Interviewer: The target is small ribosomal subunit protein uS11c, part of the chloroplast ribosome. The site is a patch of strands with neighbouring helices and loops, and the binder is a nanobody.

Target: MSKISRKSRLRKGKRGVQKGIIHIQAGFNNTIITVTDVRGQVILWSSAGACGFKGTRRSTPFAAQAAAENAVRASMDRGLKQAEVMISGPGPGRDTALRAIRRSGVTLSFVRDVTPMPHNGCRPPKKRRV

Starting nanobody: EVQLLESGGGEVQPGGSLRLSCAASGFTFSRYVMSWYRQAPGKQREWVSIILSDGSTNYAESVKGRFTISRDNAKNTLYLQMSSLRAEDTAVYYCARPSRPDASIVSAEDFTYWGQGTLVTVKP

In silico complex, binder last:
């Protein structure tokens, strides 16, 4: 691959990312932040593990905050001004990641919880008591 | 020097499977996020899948449930297991590495090292 001519990347990149979607996947073992444009094209990724937290520390609210802060800061450097937030997962970093995004200066259009619900969790107990 | 060499491409029928490999050398493989991209004729290169240094993975929506990214750090090899292949998956597939290890943020533009690609053709 030939060397890429510089300079123009910053000159043009700002127009592609003024509005986007921030996806928070808050798992028990890690929190992953994915930023996409409105068409769903991924712009960047961050995770608690990528922020240097290891082992059980990756699952802490503190690590999730760091991942969210890093992802949003990088996105704002690319021109992000408005975002929708999609949150999934019950992990301990769920609220702190969202709070970090709210604090960031990006205008949040709305926040949606897209956590999958257990498909059989609310059915009346029909199983026999044996 | 950094080298990435893809293999495993070929022709396959719709619904078929292929496993792509990317042999890496010239750097400490285990410290880097790795990704697969593809480029169909006449189209822009598009992201397919990523595996972060902590083992976390993510996929483009168009391939979720059909493709699996994995790595073997002892063999310095990245893999893409493709199943349920469709005509729209026809493309040259590229293995990619970002410029720096251990980055807290990985963006699409950070991928500056690329292999030569391996062609996957799904017959109509």
């Amino acid at each position: 691959m030939s060397k890429i001519s510089r300079k123009s990347r910053l000159r043009k990149g700002k127009r592609g990312v003024q509005k986007g979607i921030i996806h928070i996947q808050a798992g028990f073992n890690n929190t992953i932040i994915t930023v996409t444009d409105v068409r769903g094209q991924v712009i960047l990724w961050s995770s608690a593990g990528a922020c240097g937290f290891k082992g059980t520390r990756r699952s802490t609210p503190f690590a999730a905050q760091a991942a969210a802060e890093n992802a949003v800061r990088a996105s704002m450097d690319r021109g992000l001004k408005q975002a929708e937030v999609m949150i999934s997962g019950p992990g301990p970093g769920r609220d702190t990641a969202l709070r970090a995004i709210r604090r960031s200066g990006v205008t949040l259009s709305f926040v949606r919880d897209v956590t999958p619900m257990p498909h059989n969790g609310c059915r009346p107990p029909k199983k026999r008591r044996v | 020097e950094v080298q990435l060499l893809e293999s495993g491409g070929g022709e396959v029928q719709p619904g078929g499977s292929l496993r792509l490999s990317c042999a890496a050398s010239g750097f400490t493989f285990s410290r880097y996020v790795m990704s697969w991209y593809r480029q169909a004729p006449g189209k822009q290169r598009e992201w397919v899948s990523i595996i972060l240094s902590d083992g976390s993975t993510n996929y483009a929506e168009s391939v979720k449930g059909r493709f699996t990214i994995s790595r073997d750090n002892a063999k310095n090899t990245l893999y893409l297991q493709m199943s349920s292949l469709r005509a729209e998956d026809t493309a040259v597939y590229y293995c990619a590495r970002p410029s720096r290890p251990d980055a807290s943020i990985v963006s699409a533009e950070d991928f500056t090292y690329w292999g030569q690609g391996t062609l996957v053709t799904v017959k109509p």

How should we read the comparisons?

Designer: Structures and binding changes alike are predictions, with no measurement behind them. Each variant is compared with the template, the best design so far. Numbering runs sequentially along each chain, without an antibody scheme.

Interviewer: Take A108R, in CDR3. Ala108 makes a backbone-to-backbone hydrogen bond with the target's Ile43.

Designer: It ranks about level with the template, which stays. Arg108 keeps the bond and also rests against Ile43, and the binder gains contacts elsewhere, to no apparent benefit. A backbone bond probably tolerates different side chains.

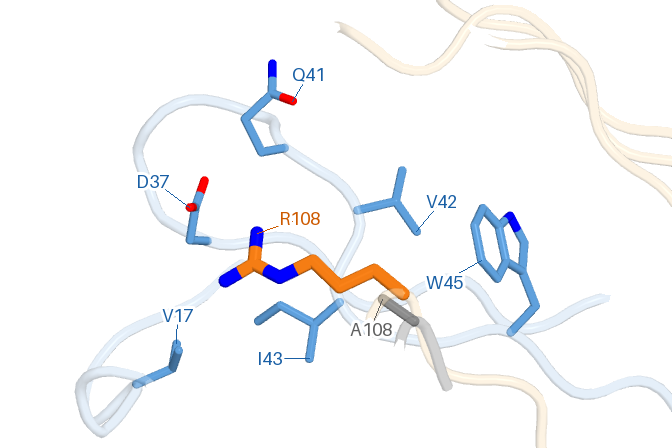
A108R near target Val42, Ile43 and Trp45, with the old side chain gray, the new one orange and target residues blue. In every panel, a dashed line is a polar contact in that particular model; a bond that most other predictions lack is treated as absent in the text.

Interviewer: What about S104W+V106F? Ser104 has a backbone hydrogen bond to target Ser46 and touches Cys51. Val106 lies against target Trp45 and pairs with its backbone.

Designer: The ranking hardly moves, so neither change is kept. Both positions retain their contacts, and Trp104 reaches target Asn70, while binder Ile105 loses target Ala74. Gains and losses may cancel.

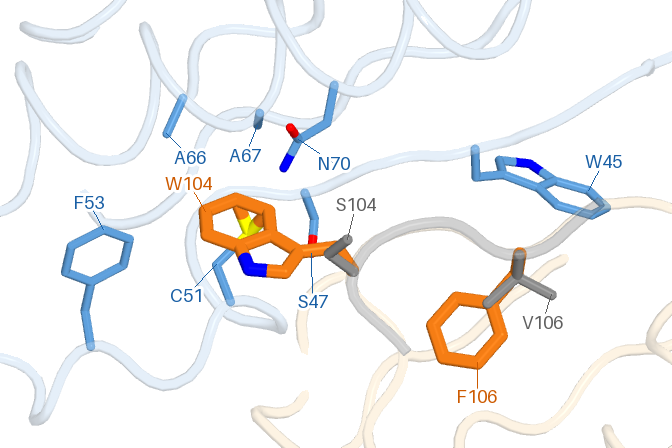
S104W+V106F with target Trp45, Cys51 and Asn70.

Interviewer: E109Y replaces a glutamate that forms a salt bridge with the target's Arg78.

Designer: That scores about the same and is set aside. Tyr109 lies along target Gly13, Lys14 and Arg15, hydrogen bonding to the Arg15 backbone, which may make up for the lost bridge.

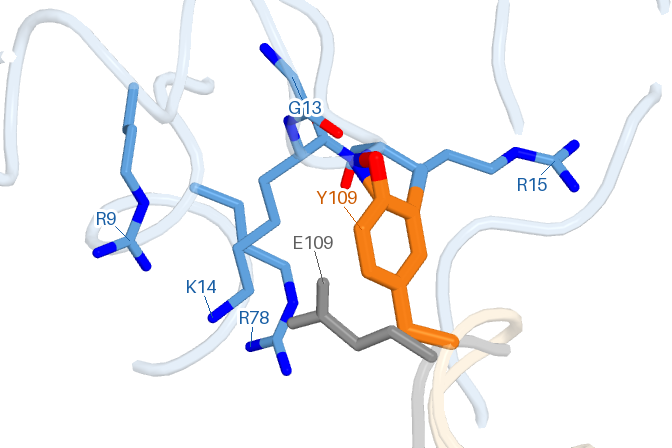
E109Y with target Gly13, Lys14, Arg15 and Arg78.

Interviewer: And D54L, in CDR2? Asp54 hydrogen bonds to target Ser47, touches Gly49 and forms a salt bridge with Arg58.

Designer: It ranks worse, so aspartate stays. Leu54 cannot be placed reliably, leaving its contacts unknown. A hydrocarbon side chain offers neither polar interaction, which is a plausible cause.

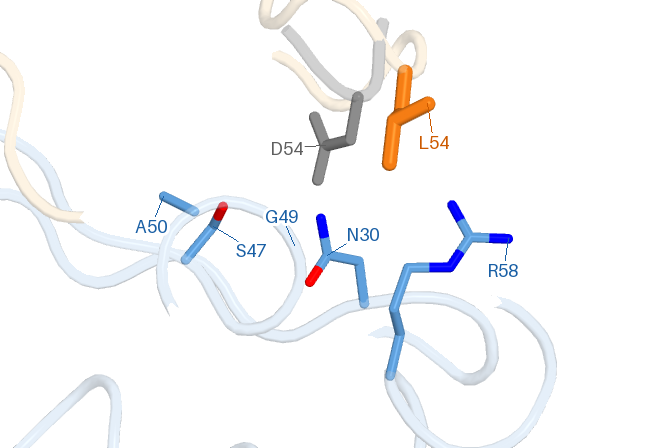
D54L with target Ser47, Gly49 and Arg58.

Interviewer: I105V shortens a CDR3 side chain that sits against the target's Leu44, Asn70, Ala71 and Ala74.

Designer: This is predicted to stabilize the complex, and it becomes the template. Val105 keeps Leu44 and Asn70, and binder Phe111 now meets target Trp45, though that also happens in variants that rank level. Perhaps valine fits more easily between strand and helix.

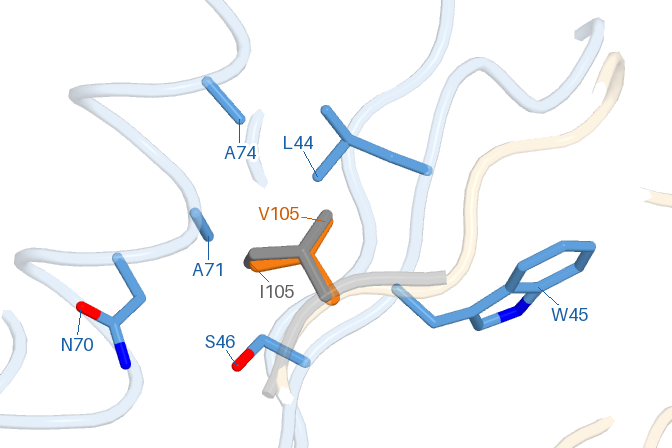
I105V with target Leu44, Asn70, Ala71 and Ala74.

Interviewer: How does N58E+S104M fare? Asn58 hydrogen bonds to target Thr34, and Ser104 contacts target Ser46 and Cys51.

Designer: Much like the template, which is retained. Glu58 trades the hydrogen bond for contact with target Gln25, while Met104 preserves both of serine's interactions. The Thr34 bond appears dispensable, at least in this pairing.

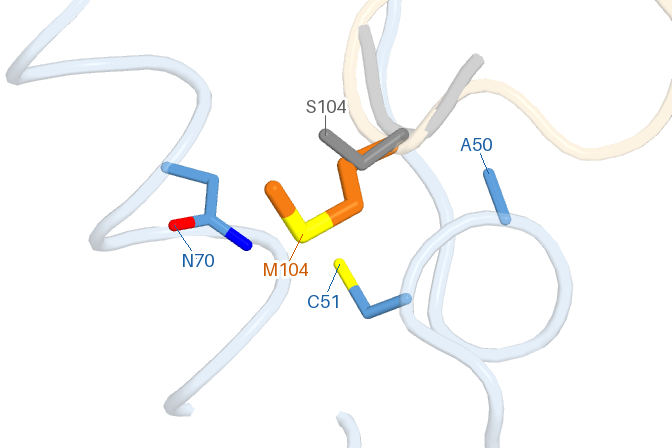
S104M with target Ala50, Cys51 and Asn70.

Interviewer: S104W+V105I changes that same serine and restores isoleucine where valine touches target Leu44 and Asn70.

Designer: The pair scores below the template and is dropped. Ile105 keeps those neighbours, but Trp104 rests on target Ala50 and Cys51 without the Ser46 bond, and binder Phe111 leaves target Trp45. Undoing the valine change probably contributes; tryptophan's share cannot be separated.

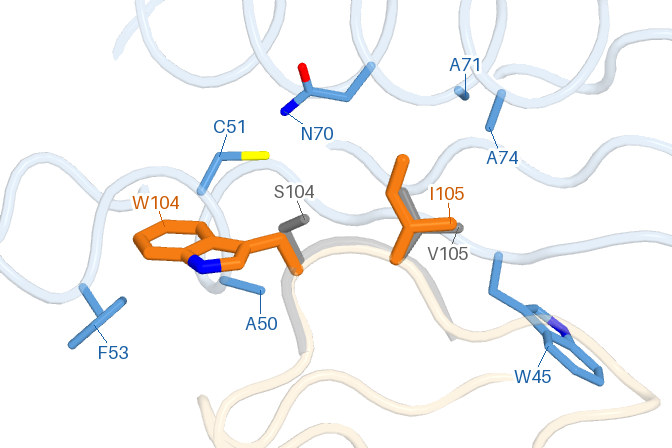
S104W+V105I with target Trp45, Ala50, Cys51 and Asn70.

Interviewer: What does D54Y do? In this template, Asp54 hydrogen bonds to target Asn30 and pairs its charge with Arg58.

Designer: It is predicted to destabilize the complex and is not kept. Tyr54 leans on target Gly49 and Arg58 but makes neither polar interaction. Together with leucine, it suggests that this spot prefers a small polar group to bulk.

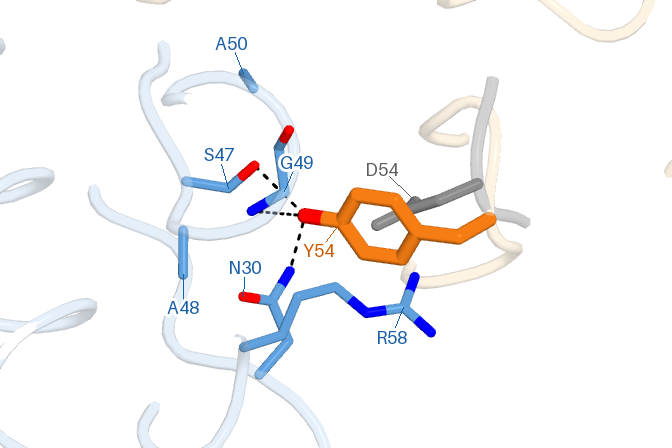
D54Y with target Asn30, Gly49 and Arg58.

Interviewer: Consider S56K+F111W. Ser56 hydrogen bonds to target Asn30, and Phe111 lies against target Trp45.

Designer: The variant ranks worse, so the template holds. Lys56 touches Asn30 without the bond, Trp111 still meets Trp45, and binder Asp54 loses its bridge to target Arg58. Lysine may disturb that polar cluster, but the larger ring could also be responsible.

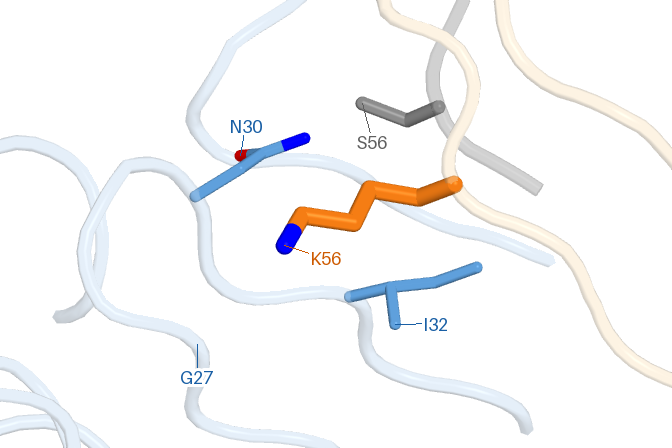
S56K with target Gly27, Asn30 and Ile32.

Interviewer: And F111L alone, taking away the ring that rests on target Trp45?

Designer: No real difference in rank, and phenylalanine stays. Leu111 still contacts Trp45, so a hydrophobic side chain seems sufficient without being aromatic.

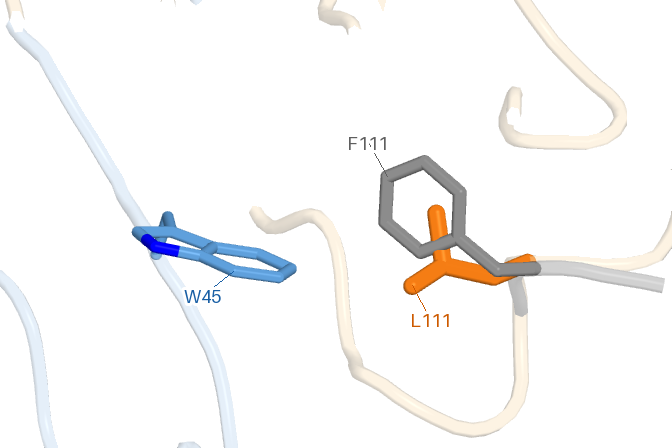
F111L with target Trp45.

Interviewer: In L52Y+F111Y, the original Leu52 only grazes target Ser47, while Phe111 has its contact with target Trp45.

Designer: It scores far below the template and is discarded. Neither tyrosine has a dependable modelled position, so contacts cannot explain the drop or assign it to either change.

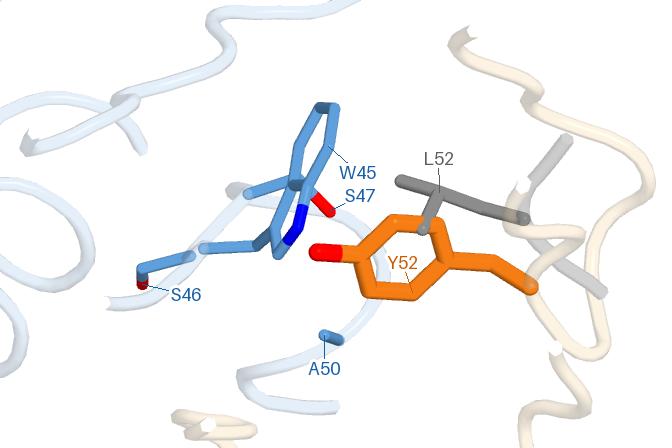
L52Y with target Trp45, Ser46, Ser47 and Ala50.

Interviewer: What of I50P+F111Y? Both Ile50 and Phe111 press against the target's Trp45.

Designer: That ranks far worse, and neither is carried forward. Both new residues only brush Trp45, while binder Val33 and Leu52 come against it and Ser107 meets target Leu44. Proline may distort its strand, and tyrosine's hydroxyl may suit this hydrophobic patch poorly. F111Y features in both large drops, but never alone.

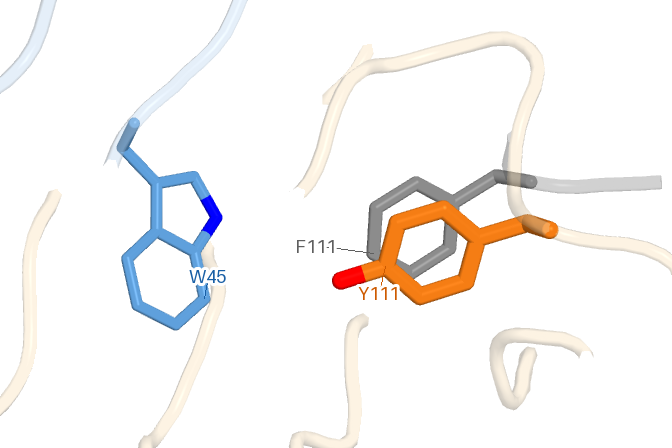
F111Y with target Trp45.

Interviewer: E109D keeps the charge but shortens the side chain that bridges to target Arg78.

Designer: The result is roughly a tie, so glutamate remains. Asp109 gives up the bridge, touches target Lys14 and hydrogen bonds to the Arg15 backbone. As with tyrosine, alternative partners seem to compensate.

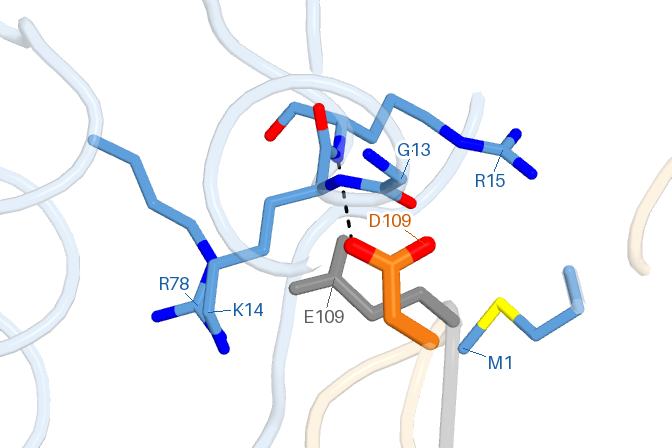
E109D with target Lys14, Arg15 and Arg78.

Interviewer: N58A+S107L replaces two hydrogen bonding residues: Asn58 bonds to target Thr34, and Ser107 to target Arg78.

Designer: It scores above the template and takes its place. Ala58 has only glancing contact with target Gln25 and Thr34, while Leu107 settles against target Leu44. Burying hydrophobic surface may outweigh bonds that water could equally supply, though neither change is isolated.

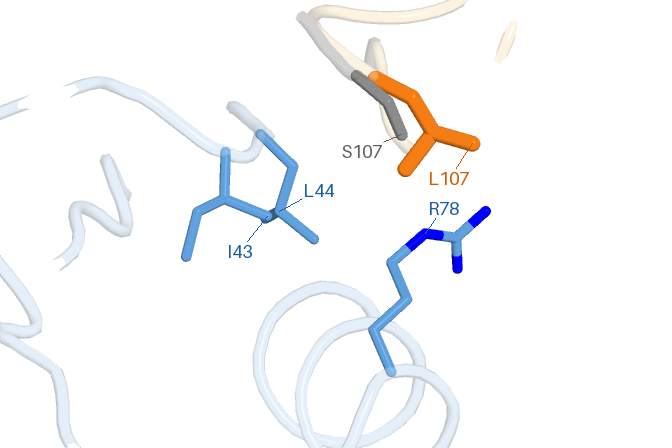
S107L with target Ile43, Leu44 and Arg78.

Interviewer: V33A is in CDR1, where Val33 has no consistent contact with the target.

Designer: It ranks better and becomes the template. Ala33 has no consistent contact either, and binder Asp54 loses its salt bridge to target Arg58, so the contacts do not explain the gain. A smaller residue might give neighbouring loops room to settle.

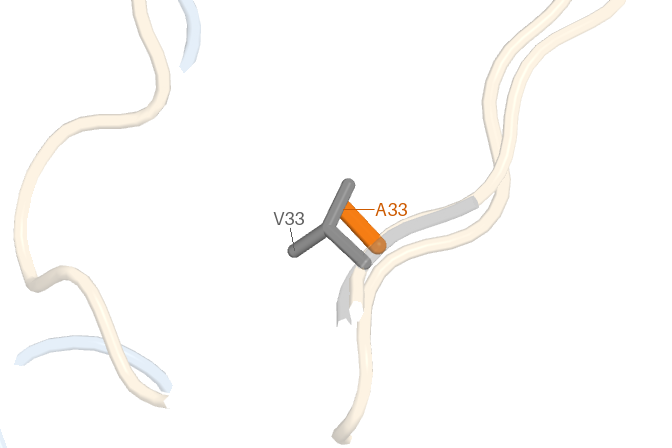
V33A, with no target residue close enough to be drawn.

Interviewer: Which design is best overall?

Designer: The one carrying V33A+N58A+I105V+S107L. It ranks far better than the start, and its interface is predicted with confidence.

Its sequence: EVQLLESGGGEVQPGGSLRLSCAASGFTFSRYAMSWYRQAPGKQREWVSIILSDGSTAYAESVKGRFTISRDNAKNTLYLQMSSLRAEDTAVYYCARPSRPDASVVLAEDFTYWGQGTLVTVKP

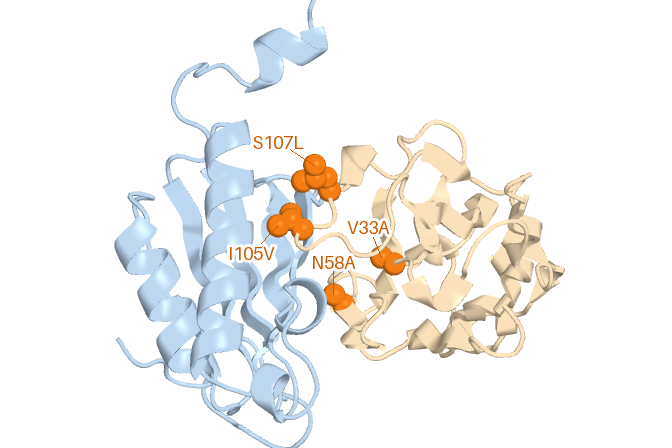
The whole final complex, target pale blue and binder pale orange, with side chains that differ from the start as orange spheres.

Interviewer: So what does this target want from a binder?

Designer: The predictions favor hydrophobic cover for the target's Trp45, supplied by binder Trp47, Ile50, Val106, Ala108 and Phe111, with leucine also acceptable at 111. CDR3 runs along the target strand, with binder positions 104, 106 and 108 making backbone hydrogen bonds to target Ser46, Trp45 and Ile43. Larger side chains at those positions bring no evident gain. Beside target Leu44, valine is preferred to isoleucine at binder position 105, and Leu107 does well in combination with Ala58.

In CDR2, they favor small polar residues, Asp54 and Ser56, hydrogen bonding around target Asn30 and Ser47. Salt bridges seem less important: the best design lacks the one to target Arg58, and binder position 109 accepts glutamate, aspartate or tyrosine. Off the contact surface, alanine is preferred to valine at binder position 33.

They argue against bulky replacements for Asp54 and, as pairs, against S56K+F111W and S104W+V105I. Most of all, they disfavor Tyr111 combined with either Pro50 or Tyr52 in the binder.